The target was an AraC family transcriptional regulator from Lysobacter, possibly a single domain of it: MDGREDFIELKDLRIPVERAQLHGWLYEDAGGEPRWSIEVSGRAQRFGDGEFVQELSPRFYDETLPLRIGDWRDLEYRDCRFRWQDDEGQGDSLPTLYLCSHLSLPLSELSLGARDGRRFALQWTGLAEANWDEDYGREMPFRIELPIAFVEQEVRFWQRGDDEDVEAAARAILRKRGLSDAHLRYREYRRFRDDPGDEHYRLVRAFFDPVE

The starting binder was a nanobody of 125 residues: QVQLVESGGGSVQAGGSLRLSCAASGSTFSISVVGWFRQAPGKEREGVAALNIGRGRTYYADSVKGRFTVSLDNAKNTVYLQMNSLKPEDTALYYCAAAESMRGTPLSPLVYDYWGQGTQVTVSA

Modelled complex:
Amino acid sequence: MDGREDFIELKDLRIPVERAQLHGWLYEDAGGEPRWSIEVSGRAQRFGDGEFVQELSPRFYDETLPLRIGDWRDLEYRDCRFRWQDDEGQGDSLPTLYLCSHLSLPLSELSLGARDGRRFALQWTGLAEANWDEDYGREMPFRIELPIAFVEQEVRFWQRGDDEDVEAAARAILRKRGLSDAHLRYREYRRFRDDPGDEHYRLVRAFFDPVE
Amino acid sequence: QVQLVESGGGSVQAGGSLRLSCAASGSTFSISVVGWFRQAPGKEREGVAALNIGRGRTYYADSVKGRFTVSLDNAKNTVYLQMNSLKPEDTALYYCAAAESMRGTPLSPLVYDYWGQGTQVTVSA
Repeated sequence: MDGREDFIELKDLRIPVERAQLHGWLYEDAGGEPRWSIEVSGRAQRFGDGEFVQELSPRFYDETLPLRIGDWRDLEYRDCRFRWQDDEGQGDSLPTLYLCSHLSLPLSELSLGARDGRRFALQWTGLAEANWDEDYGREMPFRIELPIAFVEQEVRFWQRGDDEDVEAAARAILRKRGLSDAHLRYREYRRFRDDPGDEHYRLVRAFFDPVE
Repeated sequence: QVQLVESGGGSVQAGGSLRLSCAASGSTFSISVVGWFRQAPGKEREGVAALNIGRGRTYYADSVKGRFTVSLDNAKNTVYLQMNSLKPEDTALYYCAAAESMRGTPLSPLVYDYWGQGTQVTVSA
């Protein structure tokens, strides 16, 4: 109980964390690489004043961290920095605050520290825009410090035929693209379409759990 | 869930223009990227154009840069593809697609969670 209270600090607000997760994903295409995403969401809070008060759950995320790592255990001691002004975006990193809409983080400094099992010491700071009224304004400082868990590896690909072993194919893709599957346990796969006559029937998502 | 419906396809002579529309309905508040794809008979599906909704960033295949423009009308939940200077090589079935997360290149069909049924574009010489 006492050790459970993690918070998102946003200007004067301390927002209890509801969910904090790291994910791995590899979408097979020409040149597809293992990539990593982060999400930290907070409990619903009241925003606004007078008659325009809303309950909103803030969600900080980046779907494509600027990391090239071949094993989820190697997320330890990594730094990711983002500034909106950079003329050359460093890869596809696009850190965002979702709050009624997708708002920019003009500055984002994220570090993953020591690993304990599948959890990493997260420090994530920067500036956020929260445009719902002028009191919150632009470039509001935020801070998140918590142990964040790596929870899942996803592989998306086109199954070659209905009899192809999805787990084996997904593991072959992981190894081909330089991601170790030694600490991943296959869980399941899902299709986007259930009708075999649909051209997307063979588009599958394979999911793996981390194991030590 | 999200439903996507394309419209605006048709036949046009080379050099002409068409504007495709993709109307989105359902739980659209979570969509962060929309894309346009095309597939000609006997060919692989290819990404044409895409738009990251939150950042307004656009992406184009090299074969259509300068001729095609993707845009969004937030009030109508509708994404457009303006196609100018059309060529016979642009003949294809055009699809609208959407995803809750932009993971990887938005010109890859593997990024997308939701797909429309397609609208035919035919460009005659």

Residues are numbered sequentially along each chain, not by an antibody scheme. The site centered on a group of target strands carrying Trp25, Tyr27, Glu154, Arg156 and Trp158, bordered by loops with acidic residues such as Asp29 and Glu63. The nanobody's CDR3 lay across this surface. Its CDR1 and CDR2 approached a neighboring patch around target Leu94 and His102, while its framework met the loop containing target Glu199 and His200. All structures and binding outcomes described here were predicted by computation, and none was measured.

Each variant was built on the baseline, meaning the best design up to that point, and compared with it. The first placed tyrosines at both Ser30 and Ser32 in CDR1, where each serine had only grazed target His102. According to the prediction, the pair boosted binding. Tyr30 rested against target Tyr98, and Tyr32 against target His102. The rings probably reached surface that the short serines could not, although neither mutation was tried alone and the credit belongs to both together. This variant became the baseline.

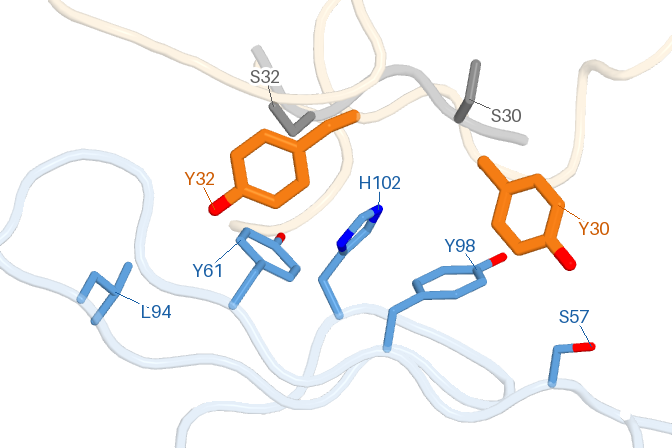
Tyrosines in place of binder Ser30 and Ser32 near target Tyr98 and His102, with old side chains in gray, new ones in orange and target residues in blue. Here and below, any dashes link polar atoms that lie close in one sampled model; the text follows the consensus of the predictions, so the two can differ.

The next variant had serine in place of Leu110 in CDR3. The leucine lay against target Tyr27, Asp29, Arg156, Phe157 and Leu203, and its backbone formed a hydrogen bond to Arg156. The predicted effect on binding was negative. The complex could not be modelled reliably, so no new contacts could be read. A small, polar serine would presumably leave this partly hydrophobic pocket underfilled.

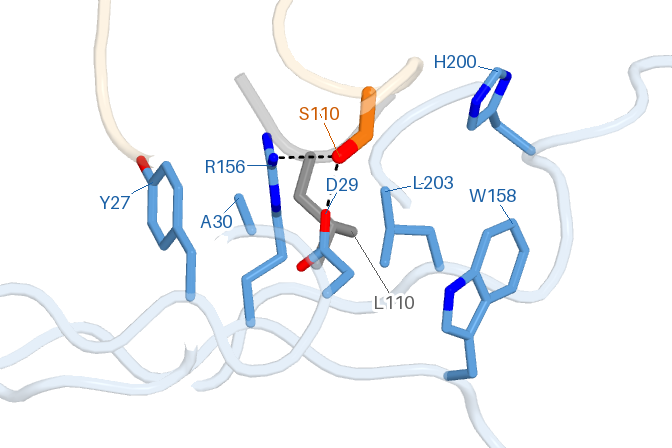
Serine in place of binder Leu110, shown with target Tyr27, Asp29, Arg156, Trp158 and Leu203.

Phenylalanine was then tried in place of Arg103, also in CDR3. The arginine leaned on target Trp25, Tyr27 and Glu63, hydrogen bonded to Tyr27 and Ser37, and formed salt bridges with Glu63 and Glu154. In the model, the mutation made the binder much less potent, and no trustworthy arrangement of the complex emerged. A phenyl ring might suit the aromatic neighbors, but it offers neither charge nor hydrogen bonds to the glutamates, which likely mattered.

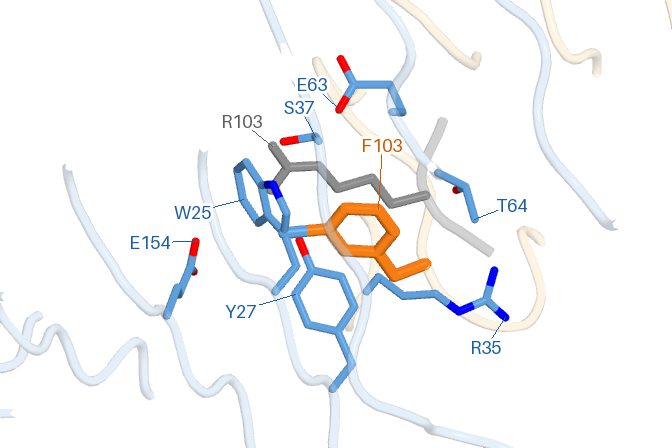
Phenylalanine in place of binder Arg103, shown with target Trp25, Tyr27, Ser37, Glu63 and Glu154.

Another variant put glutamine in place of Arg103, the residue that linked target Glu63 and Glu154. This change seemed to hurt predicted binding badly, and the binder's position was again uncertain. Glutamine can donate hydrogen bonds, but it is shorter than arginine and uncharged. Polarity alone was apparently not enough here.

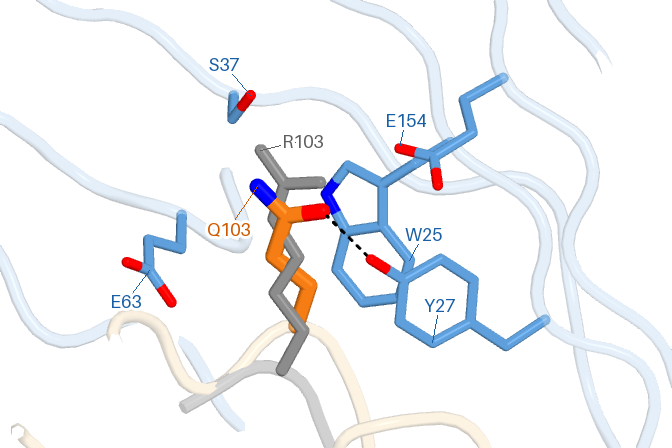
Glutamine in place of binder Arg103, shown with target Trp25, Tyr27, Ser37, Glu63 and Glu154.

Lysine in place of Arg103 was next combined with leucine in place of Tyr30. These mutations altered both the side chain between the target's glutamates and the CDR1 ring on target Tyr98. Introduced into the baseline, they loosened modelled binding. Lys103 kept the packing against target Trp25, Tyr27 and Glu63, retained the Glu63 salt bridge and added a hydrogen bond to His23. However, it lost the Glu154 salt bridge and the hydrogen bonds to Tyr27 and Ser37. Leu30 gave up target Tyr98 and made a backbone hydrogen bond to target His102.

Lysine's compact amine probably could not serve as many partners as arginine's broad guanidinium group, but the mutation at position 30 may also have contributed to the decline.

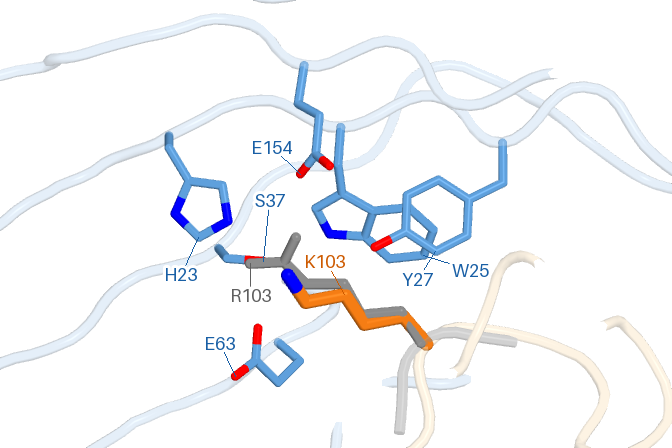
Lysine in place of binder Arg103, shown with target His23, Trp25, Tyr27, Ser37, Glu63 and Glu154.

The following variant carried valine in place of Phe29 in CDR1 and alanine in place of Leu110. Phe29 had made a backbone hydrogen bond to target Tyr98, while Leu110 occupied the pocket by target Tyr27 and Leu203. The calculation indicated that the pair compromised binding, and it left the docking unresolved. Alanine, like serine, may have been too small for the pocket, and valine could have changed the shape of CDR1. The two effects could not be separated.

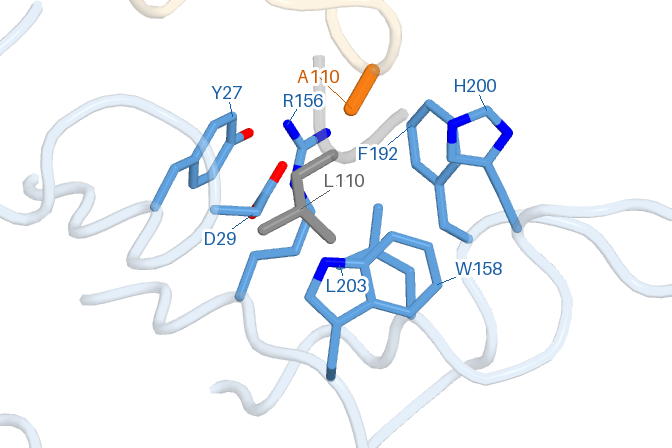
Alanine in place of binder Leu110, shown with target Tyr27, Asp29, Arg156, Trp158 and Leu203.

Tyrosine in place of Leu110 was then paired with glutamine in place of Glu100. Unlike the well-enclosed leucine, this CDR3 glutamate only brushed the target, at Arg59 and His102. The computed effect on binding was negative. Gln100 made no consistent contact. Tyr110 lay against target Tyr27, Glu28, Asp29, Arg156, Trp158 and Leu203, though no longer Phe157. It kept the backbone hydrogen bond to Arg156 and added hydrogen bonds to Trp158 and the Glu28 backbone. Elsewhere, binder Arg57 gained a salt bridge with target Asp87.

These contacts did not explain the decline. Burying the hydroxyl may have carried a cost, or the loss of Glu100 may have been responsible.

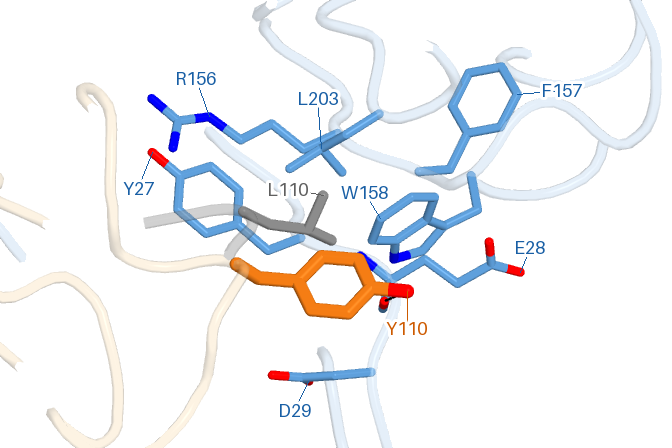
Tyrosine in place of binder Leu110, shown with target Tyr27, Glu28, Asp29, Arg156, Phe157, Trp158 and Leu203.

Farther along CDR3, alanine was placed at Tyr112, whose contact with the target was a backbone hydrogen bond to Arg156. The mutation left the binder far less potent in the prediction, with no dependable binding geometry. Alanine has the same backbone groups, so that contact alone could not account for the result. The tyrosine ring may have supported the conformation of CDR3 from within the nanobody.

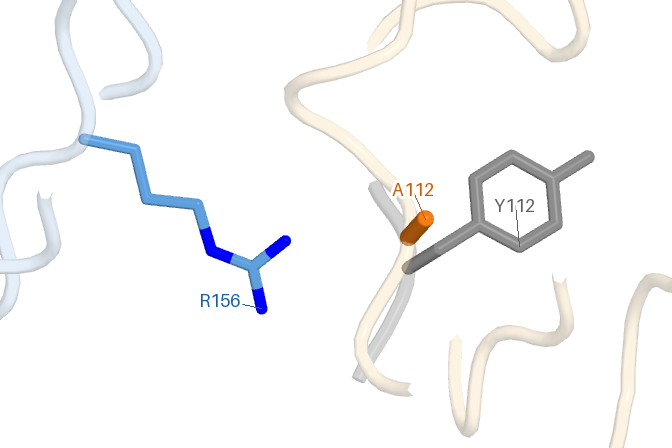
Alanine in place of binder Tyr112, shown with target Arg156.

In CDR2, arginine was tried in place of Gly54, which had only a faint contact with target His102. The change appeared to hurt computed binding, and the model did not settle on a clear complex. Glycine takes little room and allows backbone angles that other residues resist, so arginine may have crowded the interface or distorted the loop.

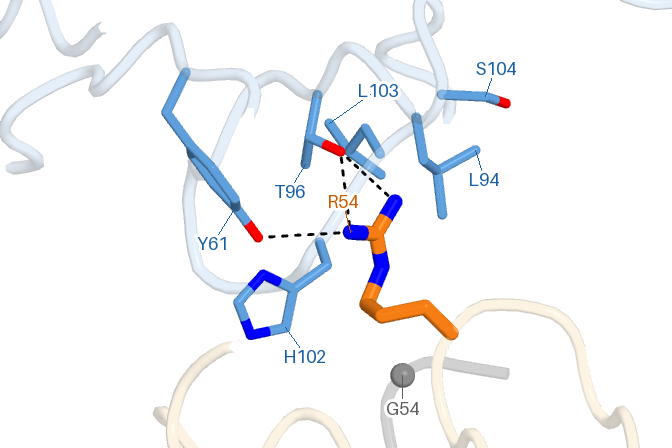
Arginine in place of binder Gly54, shown with target Tyr61, Leu94, Thr96, His102 and Ser104.

The next variant had leucine in place of Arg103, at the junction of target Trp25, Tyr27, Glu63 and Glu154. Built into the baseline, it was predicted to loosen binding greatly, and the binder could not be placed with confidence. Leucine offered hydrophobic surface but nothing for the carboxylates. Every uncharged replacement tried here had fared very poorly, while the lysine variant had declined less, which suggested a need for positive charge.

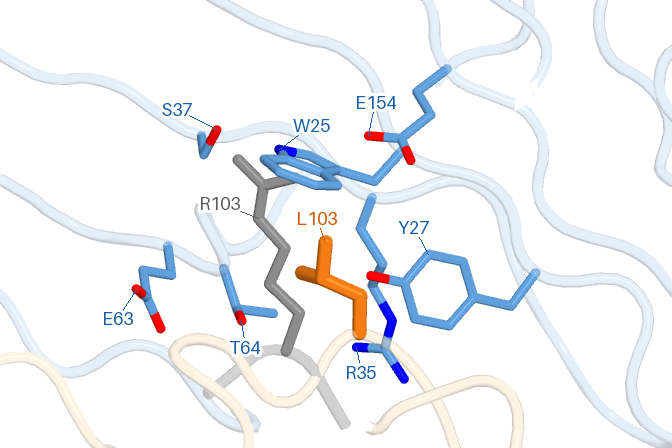
Leucine in place of binder Arg103, shown with target Trp25, Tyr27, Ser37, Glu63 and Glu154.

Aspartate was then put in place of Leu110, which sat among target Tyr27, Asp29, Arg156, Phe157 and Leu203. By the model's account, this severely compromised binding, and no credible pose remained. Although target Arg156 was nearby, so were Glu28 and Asp29. Aspartate probably combined poor filling of the pocket with repulsion and the cost of burying a charge.

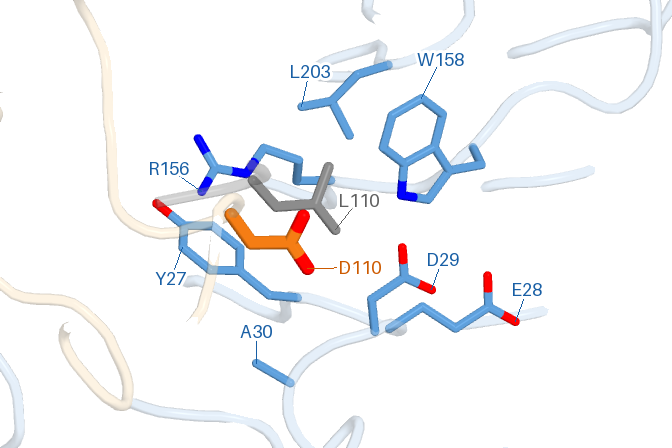
Aspartate in place of binder Leu110, shown with target Tyr27, Glu28, Asp29, Arg156, Trp158 and Leu203.

Another CDR2 variant had leucine in place of Arg55, whose side chain rested on target Leu94. Its expected effect on binding was negative. Leu55 still rested on Leu94, so the direct contacts offered no explanation. Arginine's positive charge may have been useful at longer range, since this part of the target includes acidic residues such as Asp87 and Glu88.

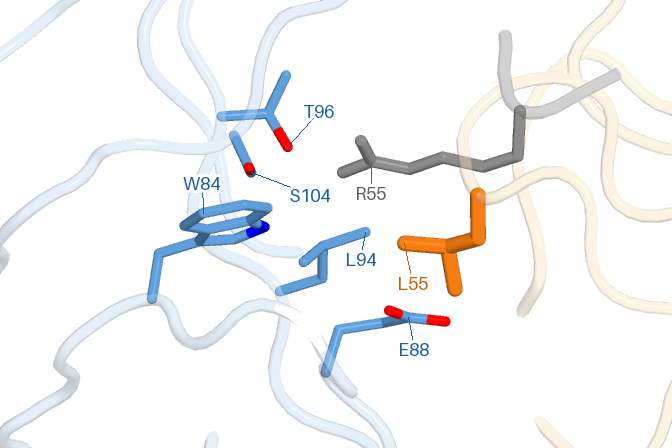
Leucine in place of binder Arg55, shown with target Trp84, Glu88, Leu94, Thr96 and Ser104.

Two adjacent CDR3 residues were changed next, with tyrosine in place of Glu100 and histidine in place of Ser101. The glutamate had skimmed target Arg59 and His102, while the serine touched target Glu63 and hydrogen bonded to it. The pair made the binder neither more nor less potent, as far as the prediction could tell. Tyr100 found no stable partner, and His101 stayed against Glu63 without the hydrogen bond. These positions seemed tolerant, unless opposing effects had cancelled. The baseline was kept.

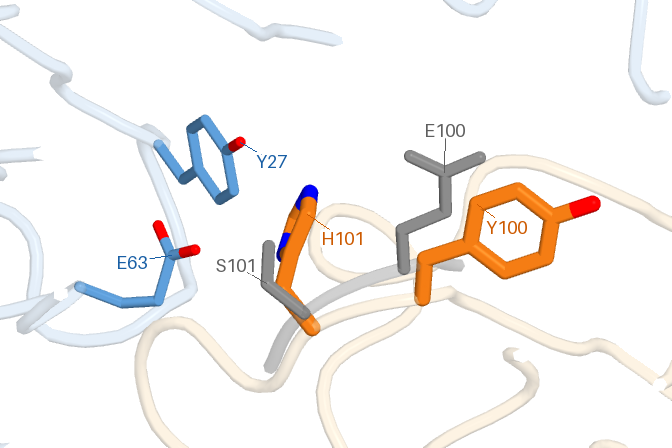
Tyrosine in place of binder Glu100 and histidine in place of Ser101, shown with target Tyr27 and Glu63.

Glutamate was then tried in place of Arg55, reversing the charge of the side chain that lay on target Leu94. The change seemed to hurt modelled binding sharply, and the pose became unreliable. Arginine had now outperformed a neutral residue, and a negative one by a wider margin. That order was consistent with an electrostatic preference near the target's acidic loop.

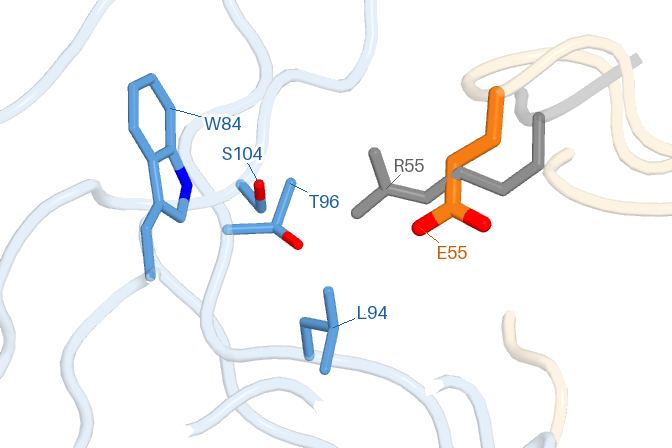
Glutamate in place of binder Arg55, shown with target Trp84, Leu94, Thr96 and Ser104.

The next variant had phenylalanine in place of Leu110, the residue nestled against target Tyr27, Asp29, Arg156, Phe157 and Leu203. Engineered into the baseline, the mutation tightened predicted binding. Phe110 kept all those neighbors and the backbone hydrogen bond to Arg156, and it also reached target Glu28 and Trp158. Binder Arg45 and Trp115 gained contact with target Pro196, although binder Arg103 lost its hydrogen bond to target Tyr27.

The larger nonpolar ring likely filled the pocket more completely. Tyrosine had reached similar neighbors, but its variant also carried Gln100, so the difference could not be assigned firmly to the hydroxyl. The Phe110 variant became the baseline.

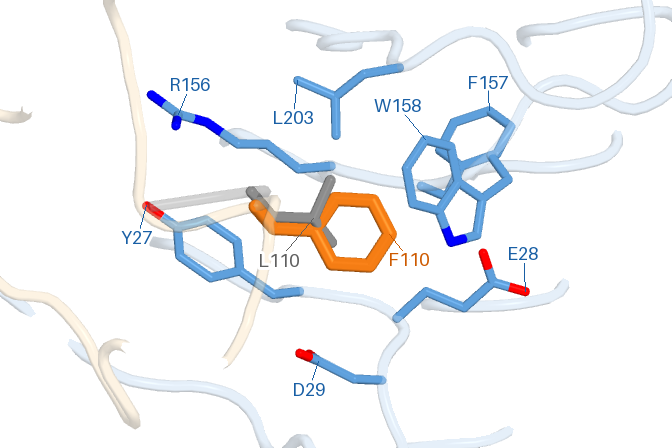
Phenylalanine in place of binder Leu110, shown with target Tyr27, Glu28, Asp29, Arg156, Phe157, Trp158 and Leu203.

Arginine was then placed at Asp113 in CDR3, where the aspartate formed a salt bridge with target Arg156. According to the prediction, the mutation boosted binding greatly. The salt bridge was gone, but Arg113 lay against target Phe192, and the framework residue Trp115 gained contacts with target Asp194 and Asp195. Arginine's long, flat-ended side chain suits an aromatic surface, and the charge reversal may have helped the binder approach this acidic loop. Those gains apparently outweighed the lost ion pair, and the mutation was kept.

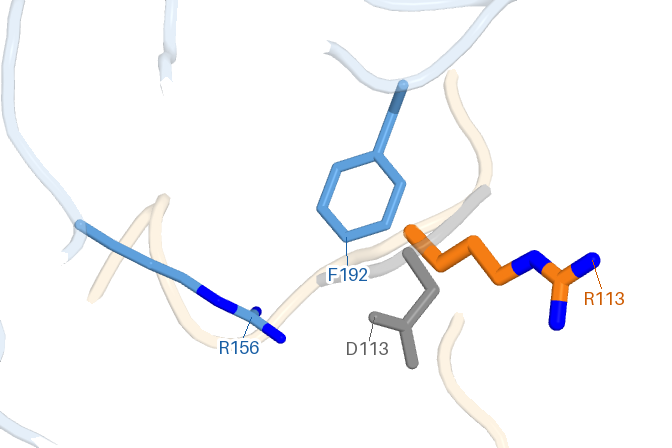
Arginine in place of binder Asp113, shown with target Arg156 and Phe192.

This variant was the best overall, carrying Tyr30, Tyr32, Phe110 and Arg113. It was predicted to bind far better than the starting nanobody, with a confidently modelled interface.

Its sequence was: QVQLVESGGGSVQAGGSLRLSCAASGSTFYIYVVGWFRQAPGKEREGVAALNIGRGRTYYADSVKGRFTVSLDNAKNTVYLQMNSLKPEDTALYYCAAAESMRGTPLSPFVYRYWGQGTQVTVSA

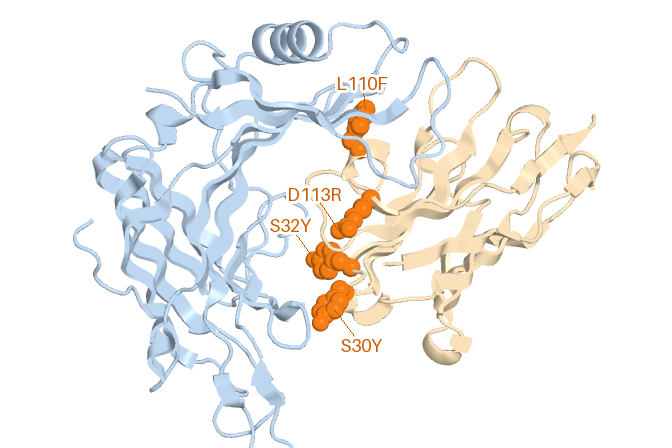
The whole final complex, with the target in pale blue, the binder in pale orange and the side chains that differ from the start as orange spheres.

The predictions favored an interface anchored by CDR3. At binder position 103 they favored arginine, lying against target Trp25 and Tyr27 and bridging Glu63 and Glu154, despite the like charge of target Arg156 nearby. At 110 they favored a large nonpolar side chain, with phenylalanine the best tried, in the pocket lined by target Tyr27, Arg156, Phe157, Trp158 and Leu203. At 113 they favored arginine against target Phe192.

Around this core, the preferred design had tyrosines at 30 and 32 on target Tyr98 and His102, and it retained Gly54, Arg55 and Tyr112. Its framework also contributed, with Arg45 paired to target Asp195 and both Tyr95 and Trp115 against target Pro196, though these positions were never varied. The predictions argued against uncharged residues at 103, small or acidic residues at 110, arginine at 54, loss of the positive charge at 55, and removal of the ring at 112.